Side-chain changes in a minibinder against UPF0235 protein Aasi_0294

The target was UPF0235 protein Aasi_0294 from Amoebophilus asiaticus.

Target sequence: MSIVIEVKAIPKSKISAITIDKLGRLCIRITSAPENGKANREIIKLIAKTLKLPQANVEIIAGLTIKLKRIRITSSFLNEGELMNALLPSMQQKLFE

Starting binder sequence: MSRRERRADIRRRIKRYKARLKEYQETLVHAEENIQRYRALSAAAARAGDAEEARINAQEAVLIIYIRQMFEQAVRLLKAKIAKLERELAQ

The predicted pose of the binder on its target:
């Protein structure tokens, strides 16, 4: 199955992480500058690592703006809810501290 | 730690948790607004015959619903932590 999500990329961060902003929107913090292809590769690597999926299963299908991306995620073994929950594991832990 | 130091620490924790609770409650208001916005965008795309755009916007609303549920759970936990600390301070 596959899902498409919108993420806000935040470049030039100290660490690479998936976060949620104060508007409840999914954000991806990356260390790379926004426009050199490195940022896109870092986004794909971070999502794939977080979901334990091959990088080929994570695809940036649109750059709606420089920072706003649409990402297709494909998995043969996770359902929609499992994918959504897996994207947010470190944020869930922080919220409950 | 002295009793006075322990009580001061409890008060600082309550203040931090209450500030976080307010922030999360505001985030929940925004999340609800965004869910409705993406549902409206999905419906408009469907009326325009753009089934892919309708599906993508509906999927985004689902993501925000998941985020809302996570924050709802965090709010419940924060309220319980604050109540426990307030009881400790009253002793």
């Amino acid at each position: 199955m596959s899902i498409v999500i919108e993420v806000k990329a935040i470049p030039k961060s100290k660490i690479s992480a998936i976060t949620i902003d104060k508007l409840g929107r999914l954000c991806i913090r990356i260390t790379s500058a926004p426009e050199n292809g490195k940022a896109n590769r870092e986004i794909i690597k971070l999502i794939a690592k977080t979901l334990k999926l091959p990088q080929a299963n994570v695809e940036i299908i649109a750059g709606l703006t420089i920072k706003l991306k649409r990402i297709r995620i494909t998995s043969s073994f996770l359902n929609e809810g499992e994918l959504m929950n897996a994207l947010l594991p470190s944020m869930q832990q922080k919220l409950f501290e | 730690m002295s009793r006075r130091e322990r009580r001061a620490d409890i008060r600082r924790r309550i203040k931090r948790y209450k500030a976080r609770l307010k922030e999360y409650q505001e985030t929940l208001v925004h999340a609800e607004e965004n869910i409705q916005r993406y549902r409206a965008l999905s419906a408009a795309a469907a009326r325009a015959g753009d089934a892919e755009e309708a599906r993508i916007n509906a999927q985004e609303a689902v993501l925000i619903i998941y985020i809302r549920q996570m924050f709802e759970q965090a709010v419940r936990l924060l309220k319980a932590k604050i109540a426990k600390l307030e009881r400790e301070l009253a002793q």

All structures and binding outcomes described here were computed predictions, not measurements.

The first step changed the binder's T to I at position 27 and Y to E at position 66. T27 had hydrogen-bonded to the backbone of target K22, and Y66 had rested on target G81, M84 and N85. Predicted binding was far weaker than for the starting design, which remained the baseline. No reliable pose emerged to show which mutation was responsible.

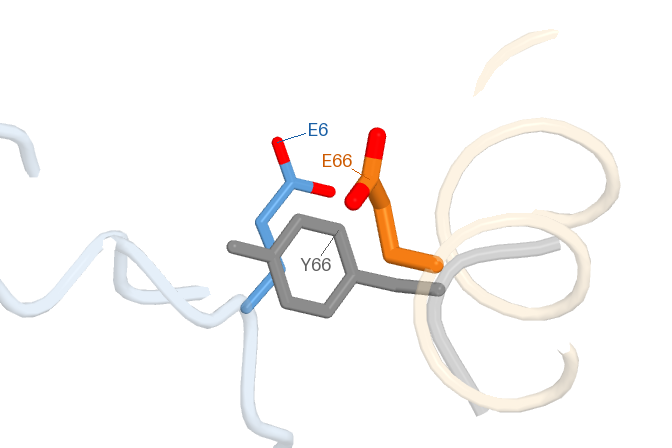
Y to E at position 66 near target E6, with the old binder overlaid on the new pose (old side chain gray, new orange, target residues blue). These views use one predicted model apiece and draw its polar contacts as dashes; a bond that most other predictions lack is treated as absent in the text.

Next came L to W at position 77, where leucine had touched target F96. Computed binding went down sharply, and the binder's placement became uncertain. The bulky indole may have been hard to accommodate in this baseline.

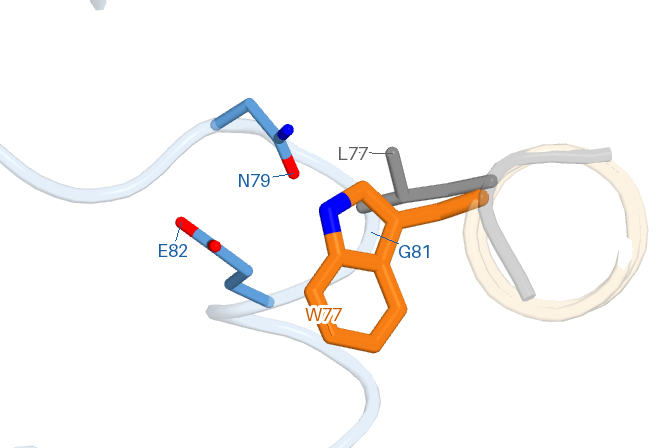
L to W at position 77 near target N79, G81 and E82, with the old binder overlaid.

Step 3 paired T to Q at position 27, beside target K22, with M to L at position 70, which had contacted target L88, M91, Q92 and L95. The pair was predicted to be very harmful and gave no dependable pose. Branched leucine may have lacked methionine's reach, though neither mutation was isolated.

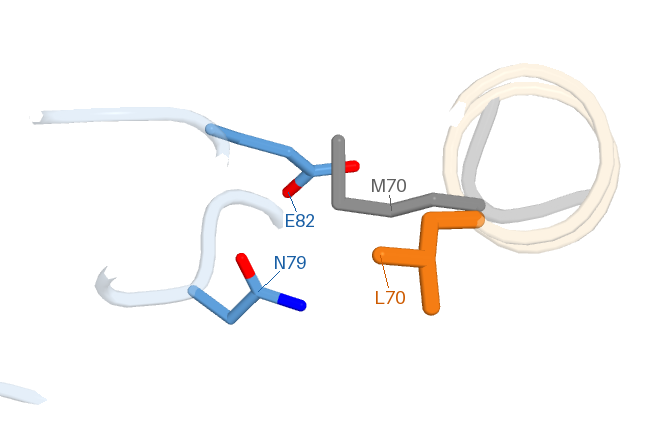
M to L at position 70 near target N79 and E82, with the old binder overlaid.

Step 4 changed I to L at position 67, which had lain against target I20 and G24. The variant was predicted to bind far worse. With no trustworthy pose, contacts could not explain why so conservative a swap cost so much.

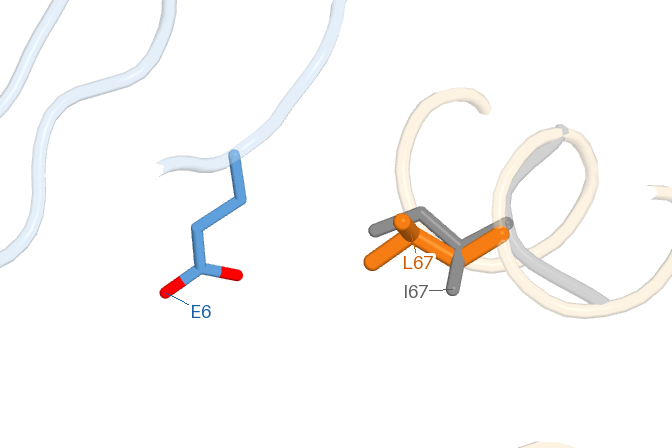
I to L at position 67 near target E6, with the old binder overlaid.

The same site, facing target I20 and G24, then took I to H at position 67. This was predicted to be strongly deleterious, again without a settled pose. A polar ring plausibly suited the nonpolar contact poorly, but polarity could not account for the leucine result.

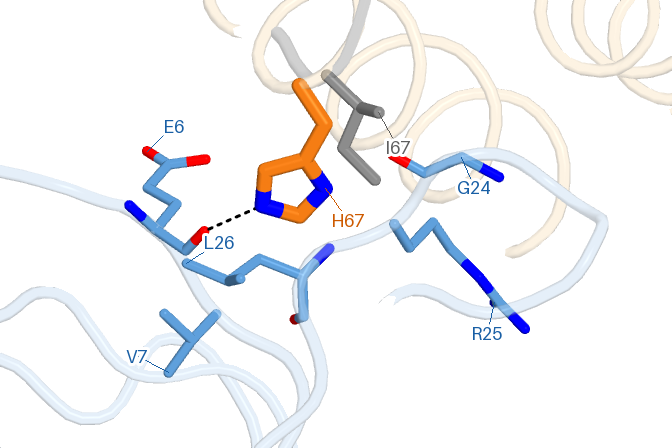
I to H at position 67 near target E6, G24 and L26, with the old binder overlaid.

Step 6 combined E to K at position 60 with L to W at position 77. E60 had bonded to the backbone of target E6, close to its negative charge, while L77 had met target F96. Predicted binding was weaker. K60 formed a salt bridge with E6, and W77 lay on F96. The loss was milder than with tryptophan alone, suggesting that relieving the charge repulsion compensated in part.

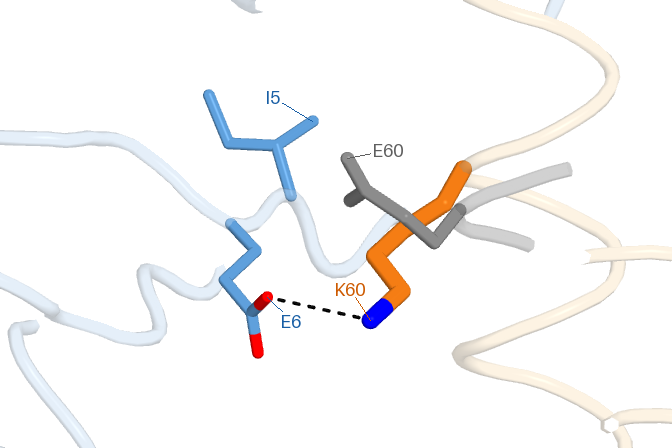
E to K at position 60, with target I5 and E6.

In step 7, the mutation was E to Q at position 52, which had only grazed target R72. Computed binding fell steeply and no reliable pose remained. So marginal a contact did not explain the result.

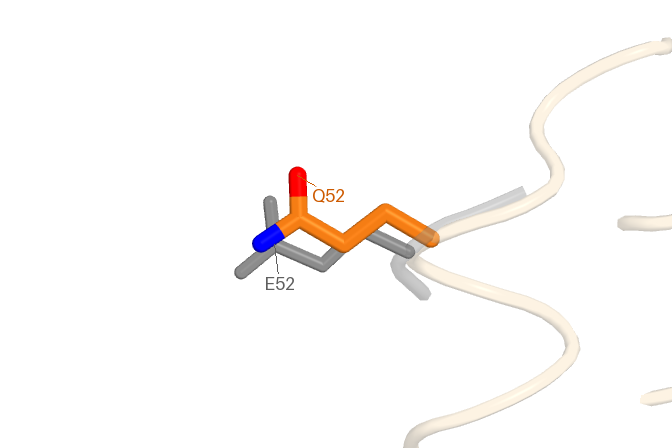
E to Q at position 52, with the old binder overlaid and no target residue close enough to draw.

Step 8 made E to Q at position 60, replacing the acid that had sat against target E6. Predicted binding was far stronger, and this variant became the baseline. Q60 hydrogen-bonded to the backbone of target V4 and E6 and contacted target I5. Glutamine is about glutamate's size but is uncharged and can both donate and accept hydrogen bonds, so it probably matched the strand's backbone while removing the repulsion. Elsewhere, binder Y17 and R20 picked up target F96 and L95, respectively.

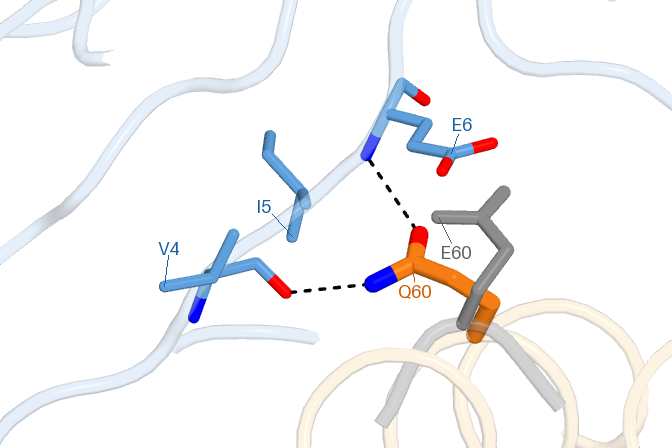
E to Q at position 60, with target V4, I5 and E6.

Step 9 joined A to G at position 74 with K to E at position 81, residues that had touched target L95 and F96, respectively. The pair was predicted to be neutral and was not kept. G74 scarcely reached L95, while E81 still met F96, perhaps because both lysine and glutamate offer a hydrocarbon stem.

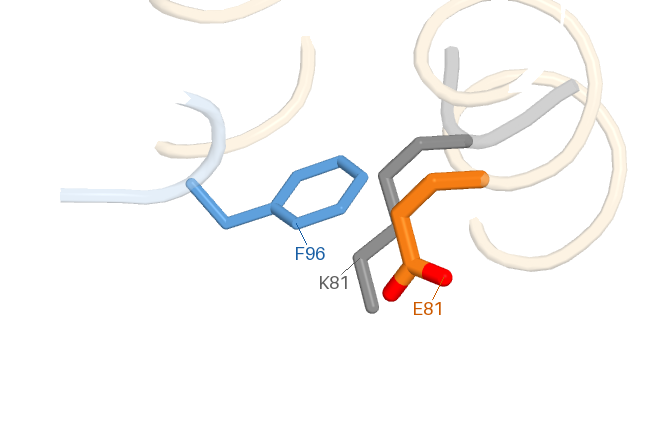
K to E at position 81, with target F96.

Step 10 isolated A to G at position 74, removing the methyl group that had rested on target L95. Computed binding stayed about level, and the baseline stood. Glycine only brushed L95, so that small contact seemed dispensable.

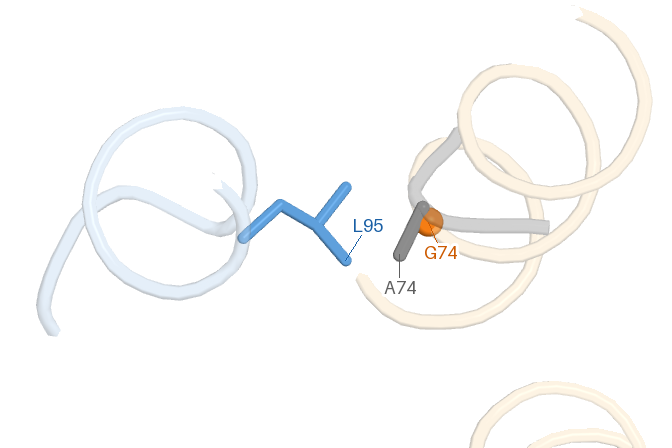
A to G at position 74, with target L95.

Y to T at position 66 followed, replacing the ring that had covered target G81, M84 and N85. The design was predicted to bind worse. T66 touched target L88 instead. Threonine was probably too short to span the same stretch of target helix.

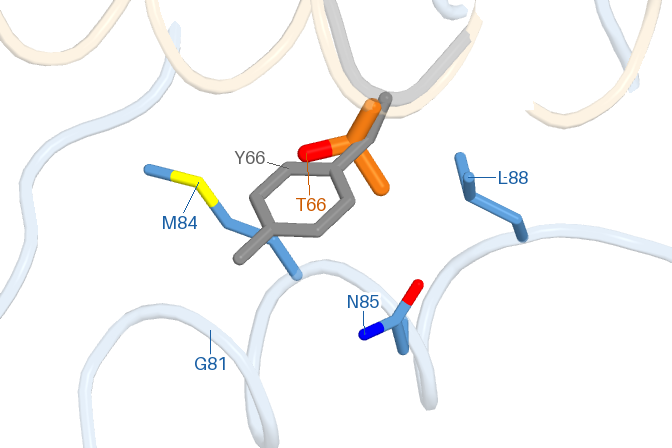
Y to T at position 66, with target G81, M84, N85 and L88.

Step 12 brought T to H at position 27, beside target K22, and Y to Q at position 66, over target G81, M84 and N85. Together they were predicted to be highly deleterious. H27 still touched K22 but bonded to the backbone of target D21, and Q66 retained only M84. Lost aromatic coverage would fit every replacement of Y66, although histidine may have contributed.

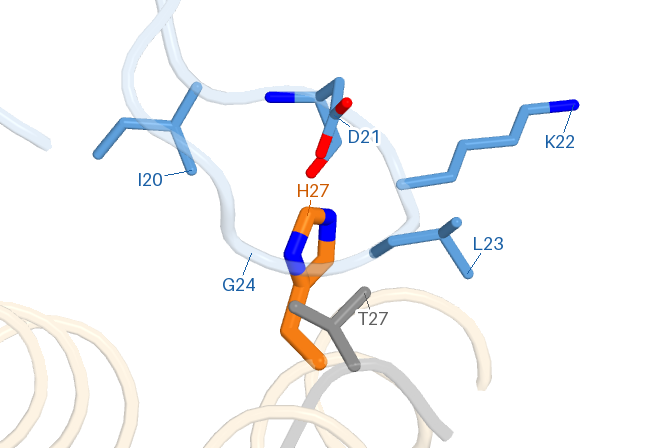
T to H at position 27, with target residues I20 through G24.

Step 13 was I to N at position 64, where isoleucine had made faint contact with target G24. The mutation was predicted to be harmless but was not adopted. Asparagine was equally peripheral, which likely explained the tolerance.

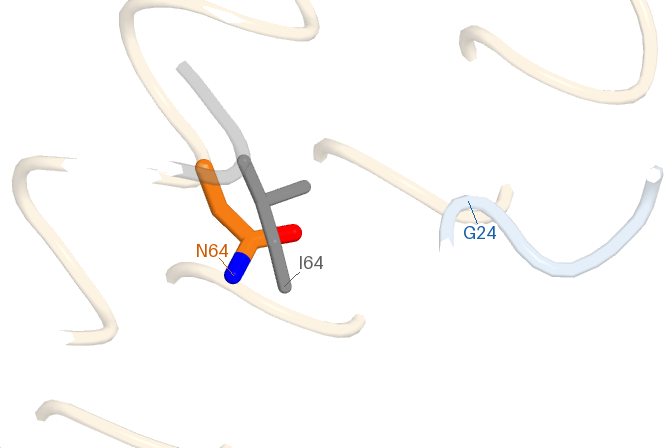
I to N at position 64, with target G24.

Step 14 changed Q to Y at position 59 and M to T at position 70. Q59 had touched target I3 and hydrogen-bonded to target E80 and the V4 backbone, while M70 had nestled among target I20, L88 and M91. Computed binding went far down. Y59 lay against target I3, E80 and M84 without those bonds, and T70 reached only target Q92. Either the lost bonds or the lost hydrophobic packing could have been responsible.

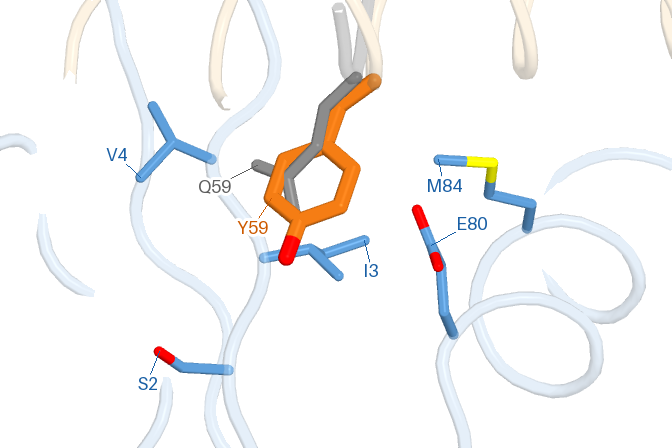
Q to Y at position 59, with target I3, V4, E80 and M84.

Step 15 combined I to N at position 64, at the fringe of target G24, with K to E at position 81, on target F96. The pair was predicted to be slightly beneficial, and both joined Q60 in the baseline. Their own contacts were unchanged and did not explain the gain. Binder V62, L63 and Y66 now met target E80 while binder T27 left target K22, suggesting a small shift in seating.

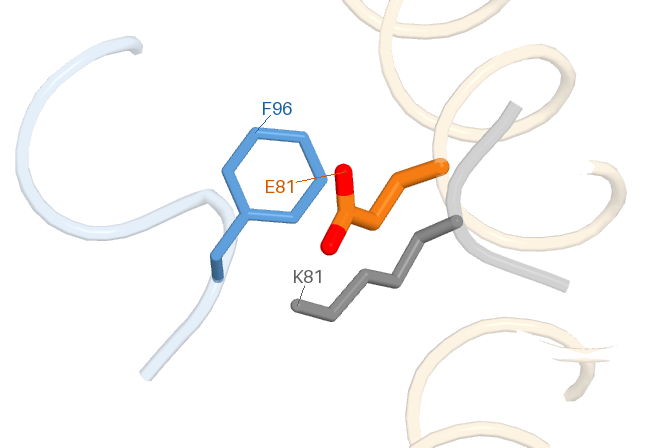
K to E at position 81, with target F96.

Step 16 repeated I to L at position 67, where isoleucine now contacted target I20 and M84. Predicted binding was essentially unchanged, and isoleucine stayed. Leucine held both contacts and added target G24. The contrast with step 4 suggested that a mutation's cost depended on how secure the rest of the interface was.

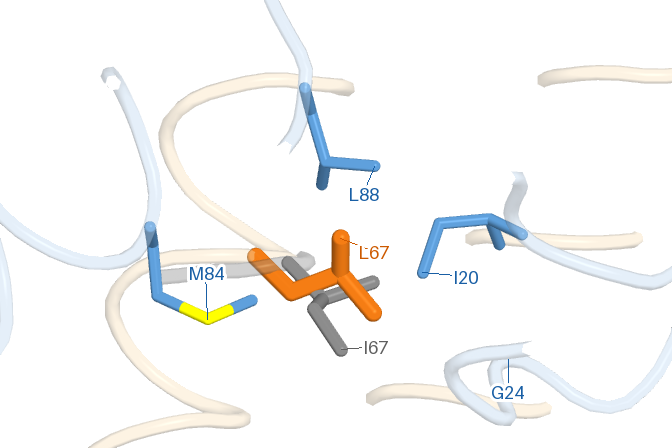
I to L at position 67, with target I20, G24, M84 and L88.

Step 17 introduced Y to M at position 17 and L to R at position 77. Y17 had touched target F96 and bonded to its backbone, and L77 had leaned on target L95. The combination was predicted to be neutral and was set aside. M17 only skimmed L95, whereas R77 lay along target Q92 and L95. New contacts, including a salt bridge from binder E23 to target K22, may have offset the losses.

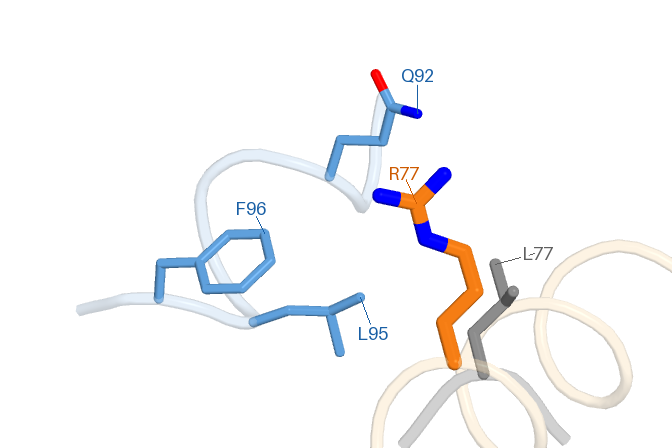
L to R at position 77, with target Q92, L95 and F96.

Step 18 applied A to G at position 74, still against target L95, to the current baseline. Computed binding hardly moved, so alanine remained. Glycine made only glancing contact with target Q92 and L95, again implying that the methyl group mattered little.

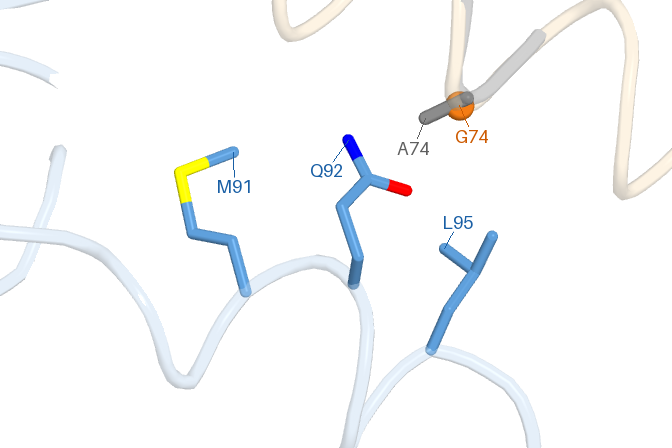
A to G at position 74, with target M91, Q92 and L95.

Step 19 changed A to I at position 31, which had made no lasting contact with the target. This was predicted to be slightly helpful and was kept. I31 just reached target G24, and binder M70 gained target M84 and N85, so the effect may have been indirect.

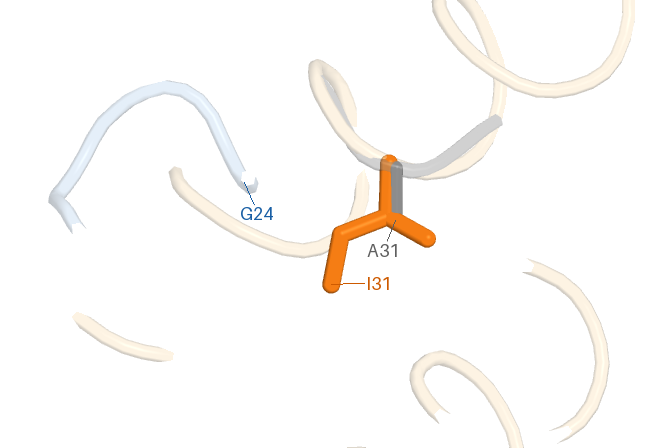
A to I at position 31, with target G24.

That variant was the best overall. It carried I31, Q60, N64 and E81 and was predicted to bind far better than the start, with a confidently modelled interface.

Final binder sequence: MSRRERRADIRRRIKRYKARLKEYQETLVHIEENIQRYRALSAAAARAGDAEEARINAQQAVLNIYIRQMFEQAVRLLKAEIAKLERELAQ

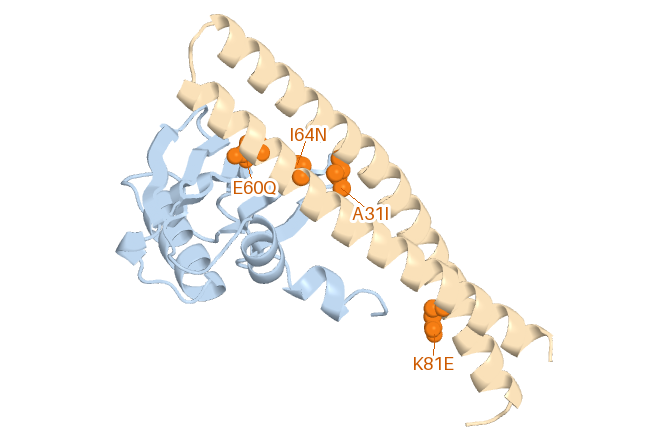
The final complex, with the target pale blue, the binder pale orange and side chains that differ from the start as orange spheres.

Above all, the predictions favored a neutral amide at binder position 60, bonded to the backbone of target V4 and E6, over an acid beside E6. Neighboring Q59 bonded to the same strand. Against the target's helical surface they favored a broad aromatic side chain at position 66, supported by hydrophobic L63, I67 and the long, flexible M70, although positions 59 and 70 were never changed alone. Binder R16, Y17 and R20 held the backbone of the target's tail, while positions 64, 74 and 81 were forgiving and isoleucine at 31 offered a slight predicted benefit. The choices to avoid were negative charge at 60, smaller polar residues at 66, tryptophan at 77 or histidine at 67 in the starting background and, less certainly, shorter side chains at 70.